The binder covers a largely hydrophobic β-sheet face, with its bordering loops and a short helix, on a TraK C-terminal domain-containing protein from Gammaproteobacteria. All structures and effects described here are computed, and none rests on measured binding.

Target sequence: MTISQAVRGGKLPAGWYQVPVTKETLQAPAGLSSVADAVWTGNHLKMVRFAVENKTLSALNIRESDFWQPGTRAVMFSQPASQLLAGARMDVYVIRDGEGN

Starting design: MTDEEVKKFLPSVSSKKELTEIVKIAITLVQMQKLLGIPVAPNQYVAFKDYTLVLEVDKDGNPTGYLKAVDEKGNSAELYIDKEGNLYLLKIN

This is the structural model for those sequences.
């Protein structure tokens, strides 16, 4: 069993566990880069954490709906934000349909 | 609350059971964020296709069970989910 010990100090909801990161892509506004750096699965869903960075020299307006794509069930920012300043980073959590959906 | 009430307020949600699962997903996200050591805001936004859930979070970073569902027009419903997973409609604004 390869359940991450990093989550042992707290609890995930029943049926959720961390899995290895696979190639995941994120629909995002132009000028943002994204890379998936964690994946969890449960209840026939998966949650992916994307590290998102504003690669431009200007602040970019952002909304959770900008990250929506087919198969997306939910989007959450690591903190409330309407802009990502030039060179700034944030985490975006995306819930997606799991395998076969 | 009834499935019909849910559909009236949140047309993209087909039942109370589905809304309850959606609320549990949102709570899961906030709980996982806390476990990962990321600061959690006093109100945490979780966006779905046509609405946003705004979860109340206590000073320790735990979801309280109180939340709002807010549509694109700004209409809202106040909801509560208890520890057993029962979802209640408190108020429509």
């Amino acid at each position: 069993m390869t359940i991450s010990q990093a989550v042992r100090g707290g609890k995930l909801p029943a049926g959720w566990y961390q899995v290895p990161v696979t190639k995941e892509t994120l629909q995002a506004p132009a000028g943002l880069s994204s890379v998936a750096d964690a994946v969890w699965t449960g209840n026939h869903l998966k949650m992916v954490r994307f590290a998102v960075e504003n690669k431009t020299l200007s602040a970019l307006n952002i909304r959770e709906s900008d990250f929506w794509q087919p198969g997306t069930r939910a989007v959450m920012f690591s903190q409330p934000a309407s802009q990502l300043l030039a060179g700034a980073r944030m985490d975006v959590y995306v819930i997606r349909d799991g395998e076969g959906n | 609350m009834t499935d019909e009430e849910v559909k009236k307020f949140l047309p993209s949600v087909s039942s109370k059971k589905e809304l309850t699962e959606i609320v549990k997903i949102a709570i899961t996200l906030v709980q996982m964020q806390k476990l990962l050591g990321i600061p959690v805001a006093p109100n945490q936004y979780v966006a779905f296709k046509d609405y946003t859930l705004v979860l109340e979070v206590d000073k320790d970073g735990n979801p309280t069970g109180y939340l709002k569902a807010v549509d694109e027009k700004g209409n809202s419903a106040e909801l509560y989910i208890d520890k057993e997973g029962n979802l209640y409609l408190l108020k429509i604004n």

This 93-residue minibinder meets the target mainly through its second helix, its first strand and the loop between them. Each round modifies the current lead, initially the starting design.

## Round 1: T28I

Binder Thr28, in the second helix, rests against target Pro13 and Trp16. For binding to the target, T28I is predicted to be neutral, and it is not kept. The variant cannot be placed reliably on the target, so the isoleucine's contacts are unknown.

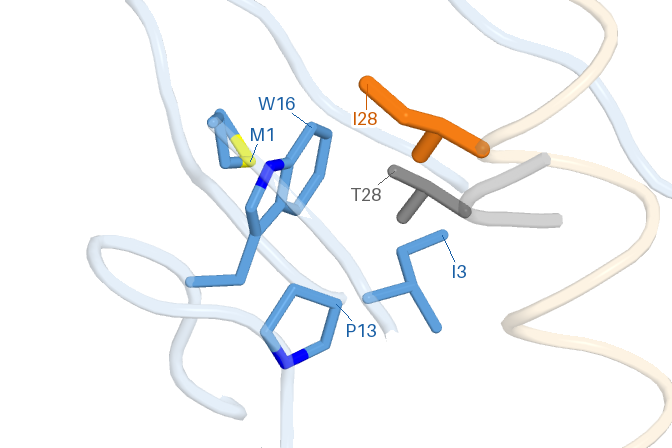
T28I, with the old side chain in gray, the new one in orange and target residues, including Pro13 and Trp16, in blue. Each close-up shows one of several predicted models, with close polar atoms joined by dashes; a bond that most other predictions lack is treated as absent in the text.

## Round 2: L29M

Binder Leu29, in the same helix, contacts Met47, Met76 and Ile95 on the target's sheet. The L29M variant is a far stronger predicted binder and becomes the current lead. Methionine keeps these partners and also reaches target Ala74, Val75, Tyr93 and Val94, while binder Gln33 gains contact with target Tyr93. The longer, flexible side chain probably fills this hydrophobic surface more completely.

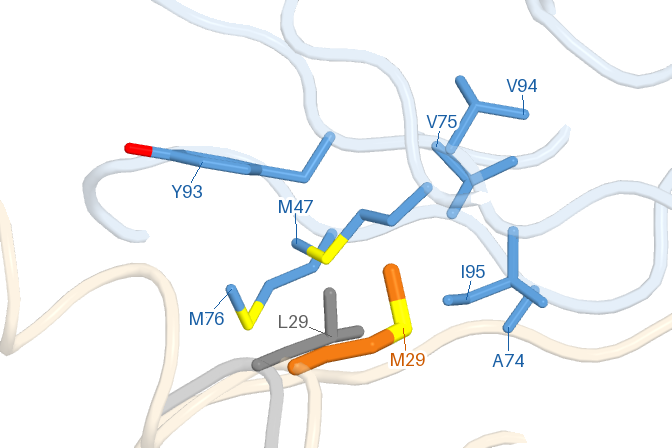
L29M with target Met47, Ala74, Met76, Tyr93 and Ile95.

## Round 3: L35E

Binder Leu35, late in the helix, lies against target loop residues Gly10, Lys11 and Leu12. Relative to the current lead, L35E strengthens the modelled association and is carried forward. Glutamate touches only target Lys11. A negative charge may suit that neighbor, although no salt bridge is seen.

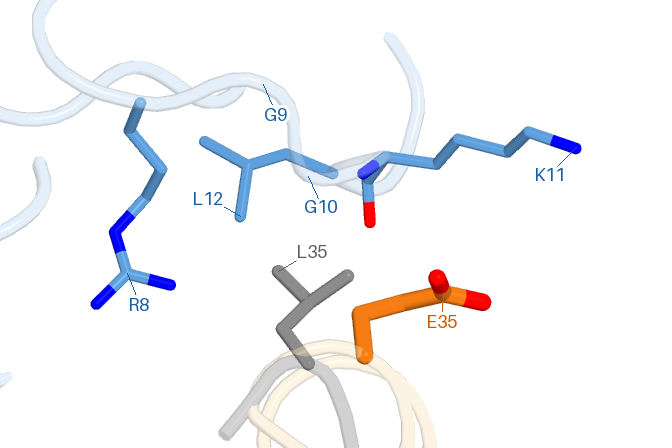
L35E beside target Gly10, Lys11 and Leu12.

## Round 4: F48Y+K49L

Binder Phe48, in the first strand, contacts target Arg73 and Ala74, and binder Lys49, in the following loop, contacts target Trp68. For predicted binding, F48Y+K49L is detrimental, and the pair is dropped. Both new side chains lie against target Trp68, and the tyrosine lacks the phenylalanine's partners. That loss may be responsible, but the two changes cannot be separated here.

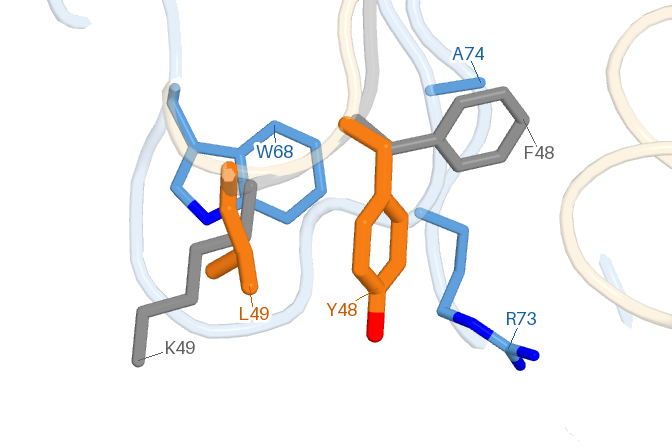
F48Y+K49L with target Trp68, Arg73 and Ala74.

## Round 5: V46A

Binder Val46, in the first strand, sits against target Met76. As a variant of the current lead, V46A is predicted to bind far more weakly and is discarded. Alanine only grazes target Val75. Binder Gln33 also loses its hydrogen bond to target Ser78, and binder Gln44 its contact with target Met76, suggesting that the valine's bulk supports the surrounding interface.

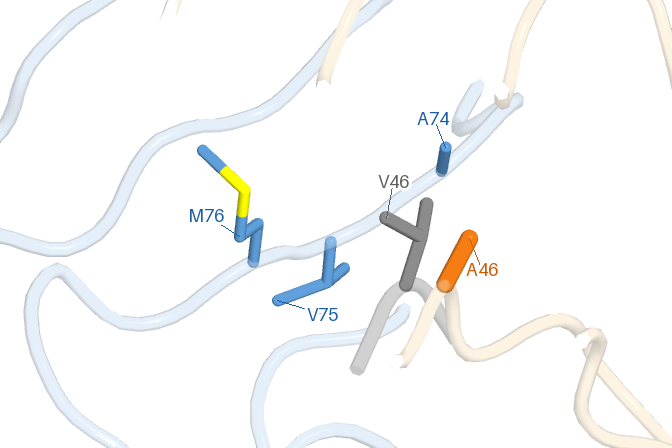
V46A with target Ala74, Val75 and Met76.

## Round 6: F48I

F48I replaces the binder's aromatic ring beside target Arg73 and Ala74 with a branched aliphatic group. It weakens the computed association and is not retained. Isoleucine reaches only target Ala74, and binder Gln44 loses its hydrogen bond to the backbone of target Phe77. Since tyrosine also loses target Arg73, the site may prefer a ring without a hydroxyl.

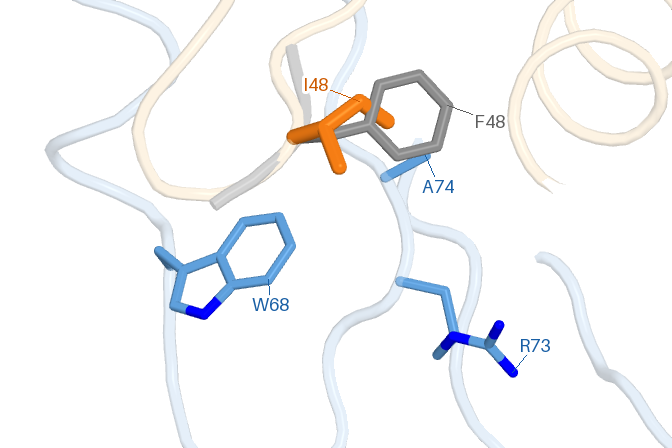
F48I with target Trp68, Arg73 and Ala74.

## Round 7: Q44W

Binder Gln44, in the first strand, touches target Met76 and hydrogen-bonds to the backbone of target Phe77. Q44W is predicted to be highly detrimental to binding, so the current lead stands. Tryptophan contacts target Met76 and Ser78 but lacks the hydrogen bond. Added bulk appears to be a poor substitute for an amide that satisfies the target's backbone.

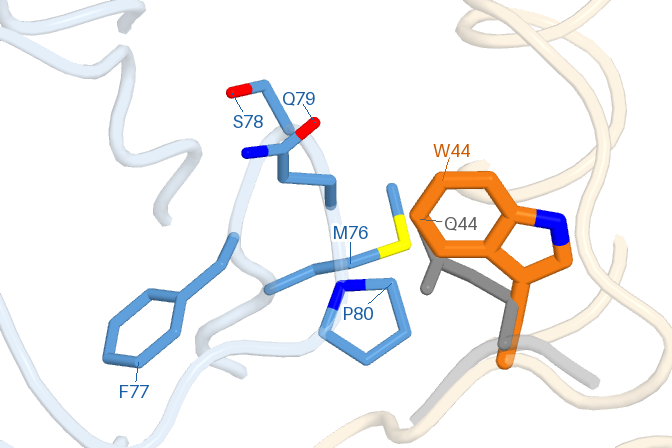
Q44W with target Met76, Phe77 and Ser78.

## Round 8: Q33L+L79A

Binder Gln33, in the helix, touches target Met76 and Ser78 and hydrogen-bonds to the latter's backbone. Binder Leu79, in the fourth strand, has no persistent target contact. Q33L+L79A is predicted to be about as effective a binder as the current lead and is not kept. The new leucine meets target Met76 and Tyr93, and this nonpolar contact may offset the lost hydrogen bond, though neither change is tested alone.

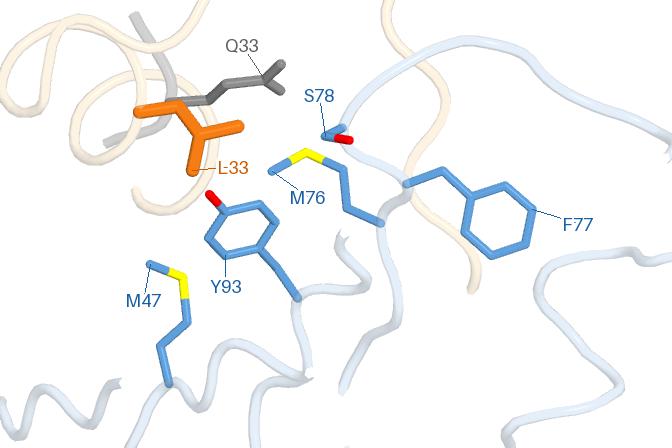
Q33L with target Met76, Ser78 and Tyr93.

## Round 9: I22N

Binder Ile22, earlier in the helix, makes no lasting contact with the target. Relative to the current lead, I22N strengthens the predicted association and is adopted. Asparagine hydrogen-bonds to target Arg73, so the gain plausibly comes from giving that charged side chain a polar partner.

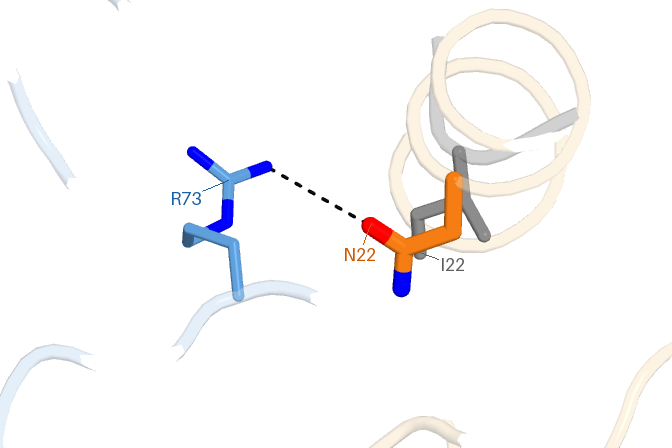
I22N with target Arg73.

## Round 10: I25W+T28I

In the binder's helix, Ile25 contacts target Leu45 and Ile95, and Thr28 contacts target Pro13 and Trp16. For modelled binding, I25W+T28I is strongly detrimental and is rejected. Tryptophan keeps the old partners and adds target Trp16 and Asn43, but binder Ile28 makes no stable contact and binder Asn22 loses its hydrogen bond. T28I alone looks neutral in round 1, which points toward crowding by tryptophan, although that comparison involves an earlier lead and an uncertain structure.

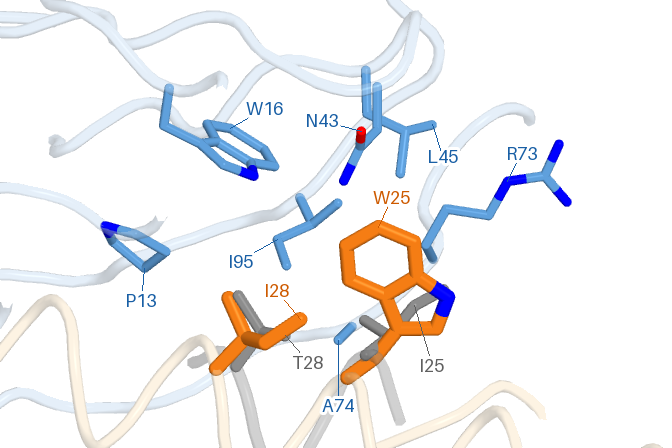
I25W+T28I with target Pro13, Trp16, Asn43, Leu45 and Ile95.

## Round 11: M29R+E35R

Binder Met29 lies among target Met47, Ala74, Met76, Tyr93 and Ile95, while binder Glu35 touches target Lys11. The M29R+E35R variant is a far weaker predicted binder and is set aside. No reliable bound arrangement emerges, so contacts cannot explain the result. Burying a charge in the hydrophobic patch is a likely cost, and repulsion from target Lys11 may add to it.

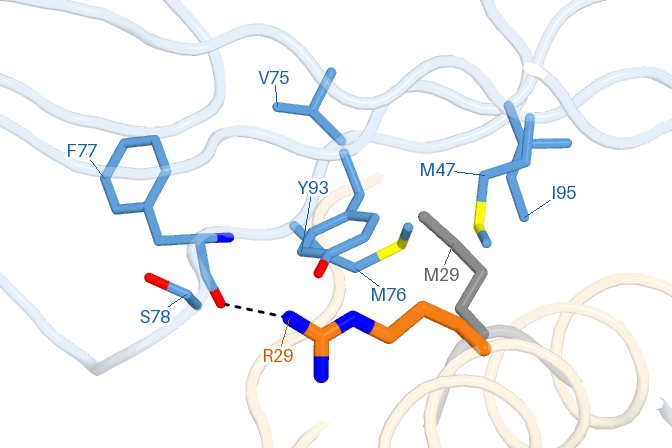
M29R with target Met47, Met76, Tyr93 and Ile95.

## Round 12: E35A+Y45R

Binder Glu35 contacts target Lys11, and binder Tyr45, in the first strand, leans on target Pro80. Relative to the current lead, E35A+Y45R strengthens the computed association, and both changes are kept. Alanine touches target Leu12 and forms a backbone-to-backbone hydrogen bond with target Gly10, while arginine makes a salt bridge with target Glu64. Either change could supply the gain, which comes despite lost hydrogen bonds from binder Asn22 and Pro39 to target Arg73 and Gln79, respectively.

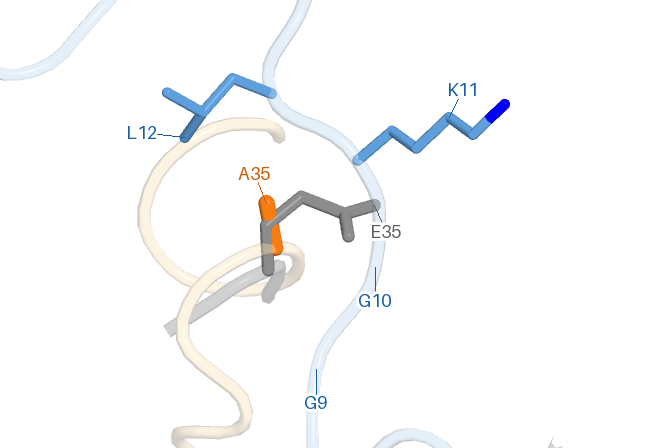
E35A with target Gly10, Lys11 and Leu12.

## Round 13: A41I

Binder Ala41, in the connecting loop, touches target Pro80. For binding, A41I is expected to be neutral, and alanine stays. Isoleucine additionally reaches target Gln79, but binder Gln33 loses its hydrogen bond to target Ser78, and the effects may cancel.

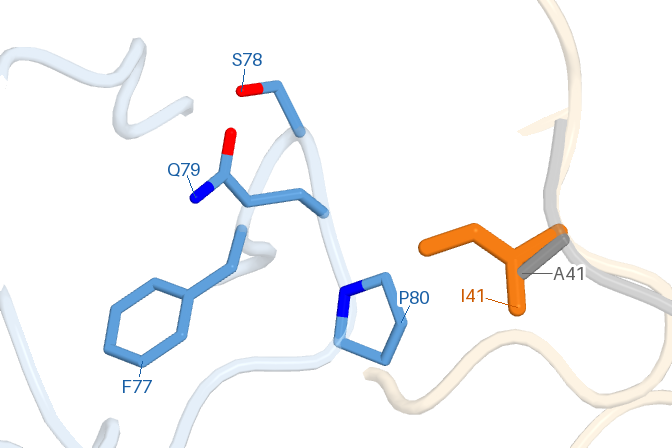
A41I with target Gln79 and Pro80.

## Round 14: I38Y

Binder Ile38, in the same loop, only brushes target Tyr93. The I38Y variant is predicted to bind about as well as the current lead and is not adopted. Tyrosine hydrogen-bonds to target Arg49, while binder Leu36 loses contact with target Tyr93, possibly an even exchange.

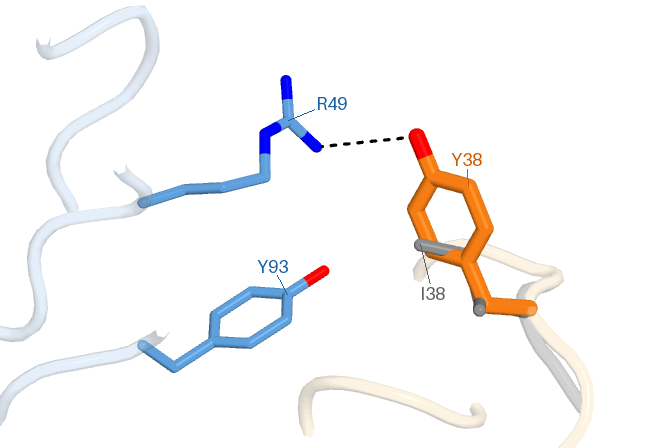
I38Y with target Arg49 and Tyr93.

## Round 15: A35Y

Binder Ala35 touches target Leu12 and shares a backbone hydrogen bond with target Gly10. A35Y leaves the modelled association essentially unaltered and is not kept. Tyrosine spreads over target Gly10, Lys11 and Leu12 without that bond. Binder Asn22 regains its hydrogen bond, but binder Met29 and Met32 lose target Met47 and Trp16, respectively. Gains at the rim seem to be balanced by losses in the core.

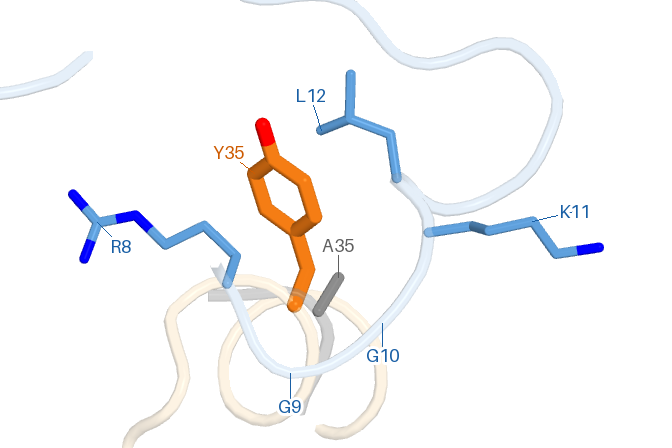
A35Y with target Gly10, Lys11 and Leu12.

## Round 16: Q31M

Binder Gln31, in the helix, makes marginal contact with target Pro13. For predicted binding, Q31M is neutral, and the current lead is unchanged. Methionine is no more engaged than glutamine, suggesting that this position contributes little to the interface.

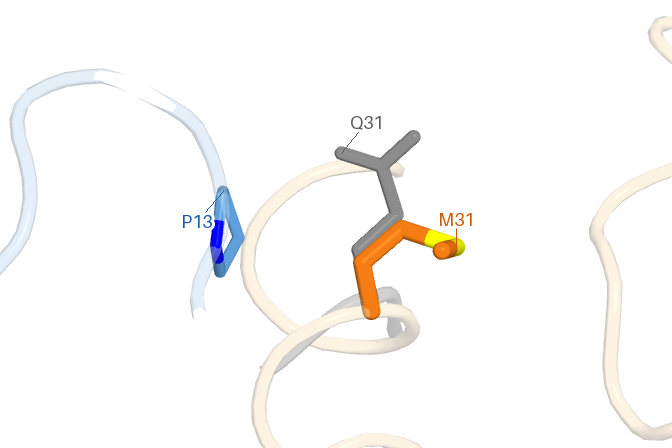
Q31M with target Pro13.

## Round 17: I25E

Binder Ile25 rests on the aliphatic side chains of target Leu45 and Ile95. As a variant of the current lead, I25E is a much weaker computed binder and is discarded. Glutamate leaves both for a salt bridge with target Arg73, and binder Met29 loses target Met47. The ion pair apparently cannot repay the lost hydrophobic contact.

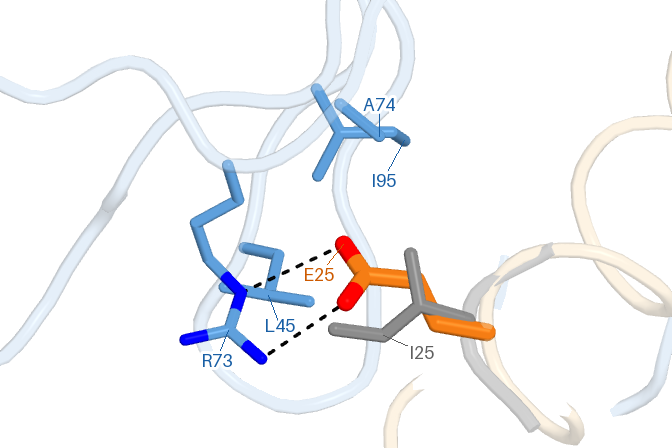
I25E with target Leu45, Arg73 and Ile95.

## Round 18: I38E

I38E places a carboxylate in the binder's connecting loop, where isoleucine skims target Tyr93. Relative to the current lead, it strengthens the predicted association and is retained. Glutamate both lies against target Tyr93 and hydrogen-bonds to it, and binder Pro39 and Gln44 gain hydrogen bonds to target Gln79 and Ser78, respectively. These interactions probably outweigh the nearby negative charge of target Asp91.

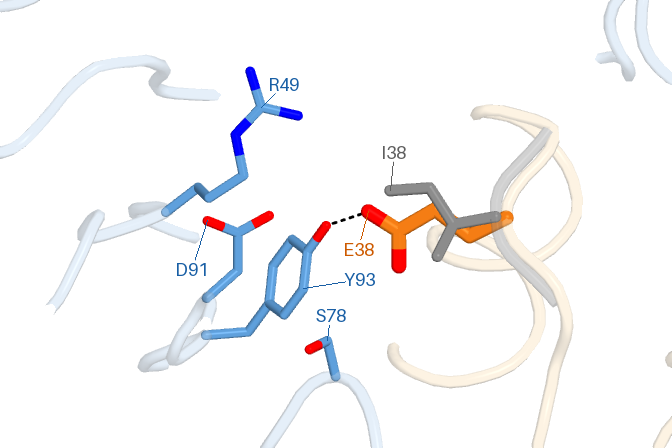
I38E with target Arg49, Ser78, Asp91 and Tyr93.

## The final design and the target's preferences

The best design overall carries I22N+L29M+L35A+I38E+Y45R. It is predicted to bind far better than the starting design, and its interface is modelled with confidence.

Final sequence: MTDEEVKKFLPSVSSKKELTENVKIAITMVQMQKALGEPVAPNQRVAFKDYTLVLEVDKDGNPTGYLKAVDEKGNSAELYIDKEGNLYLLKIN

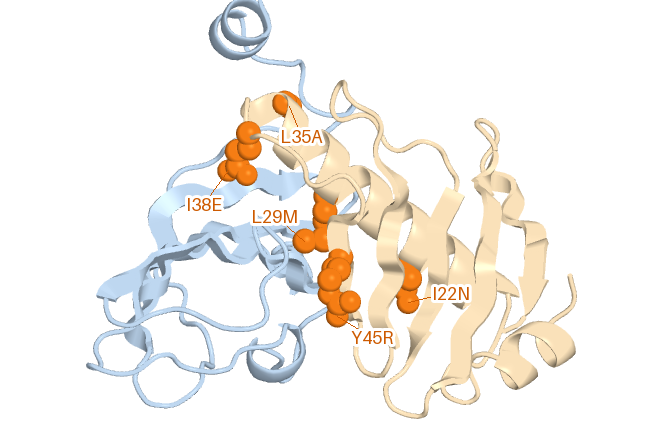
The final complex, with the target in pale blue, the binder in pale orange and side chains that differ from the start as orange spheres.

The predictions favor a closely fitted hydrophobic core: binder Ile25 on target Leu45 and Ile95, binder Met29 across the sheet, binder Val46 on target Met76, and binder Phe48 beside target Arg73 and Ala74. Binder Met32 and Leu36 cover target Trp40, and binder Ala47 pairs with the backbone of target Val75, although these positions are never varied.

Around that core, they favor specific polar partners: binder Gln44 for the backbone of target Phe77, binder Glu38 for target Tyr93, and asparagine at binder position 22, though its hydrogen bond is absent from the final model. Binder Arg45, opposite target Glu64, is favored together with binder Ala35. Larger side chains at binder positions 35 and 41, or methionine at 31, bring no further predicted benefit.

The predictions argue against charge at binder position 25, a smaller side chain at 46, isoleucine at 48 and tryptophan at 44. On the less direct evidence of paired changes, they also disfavor tryptophan at 25, arginine at 29 and tyrosine at 48.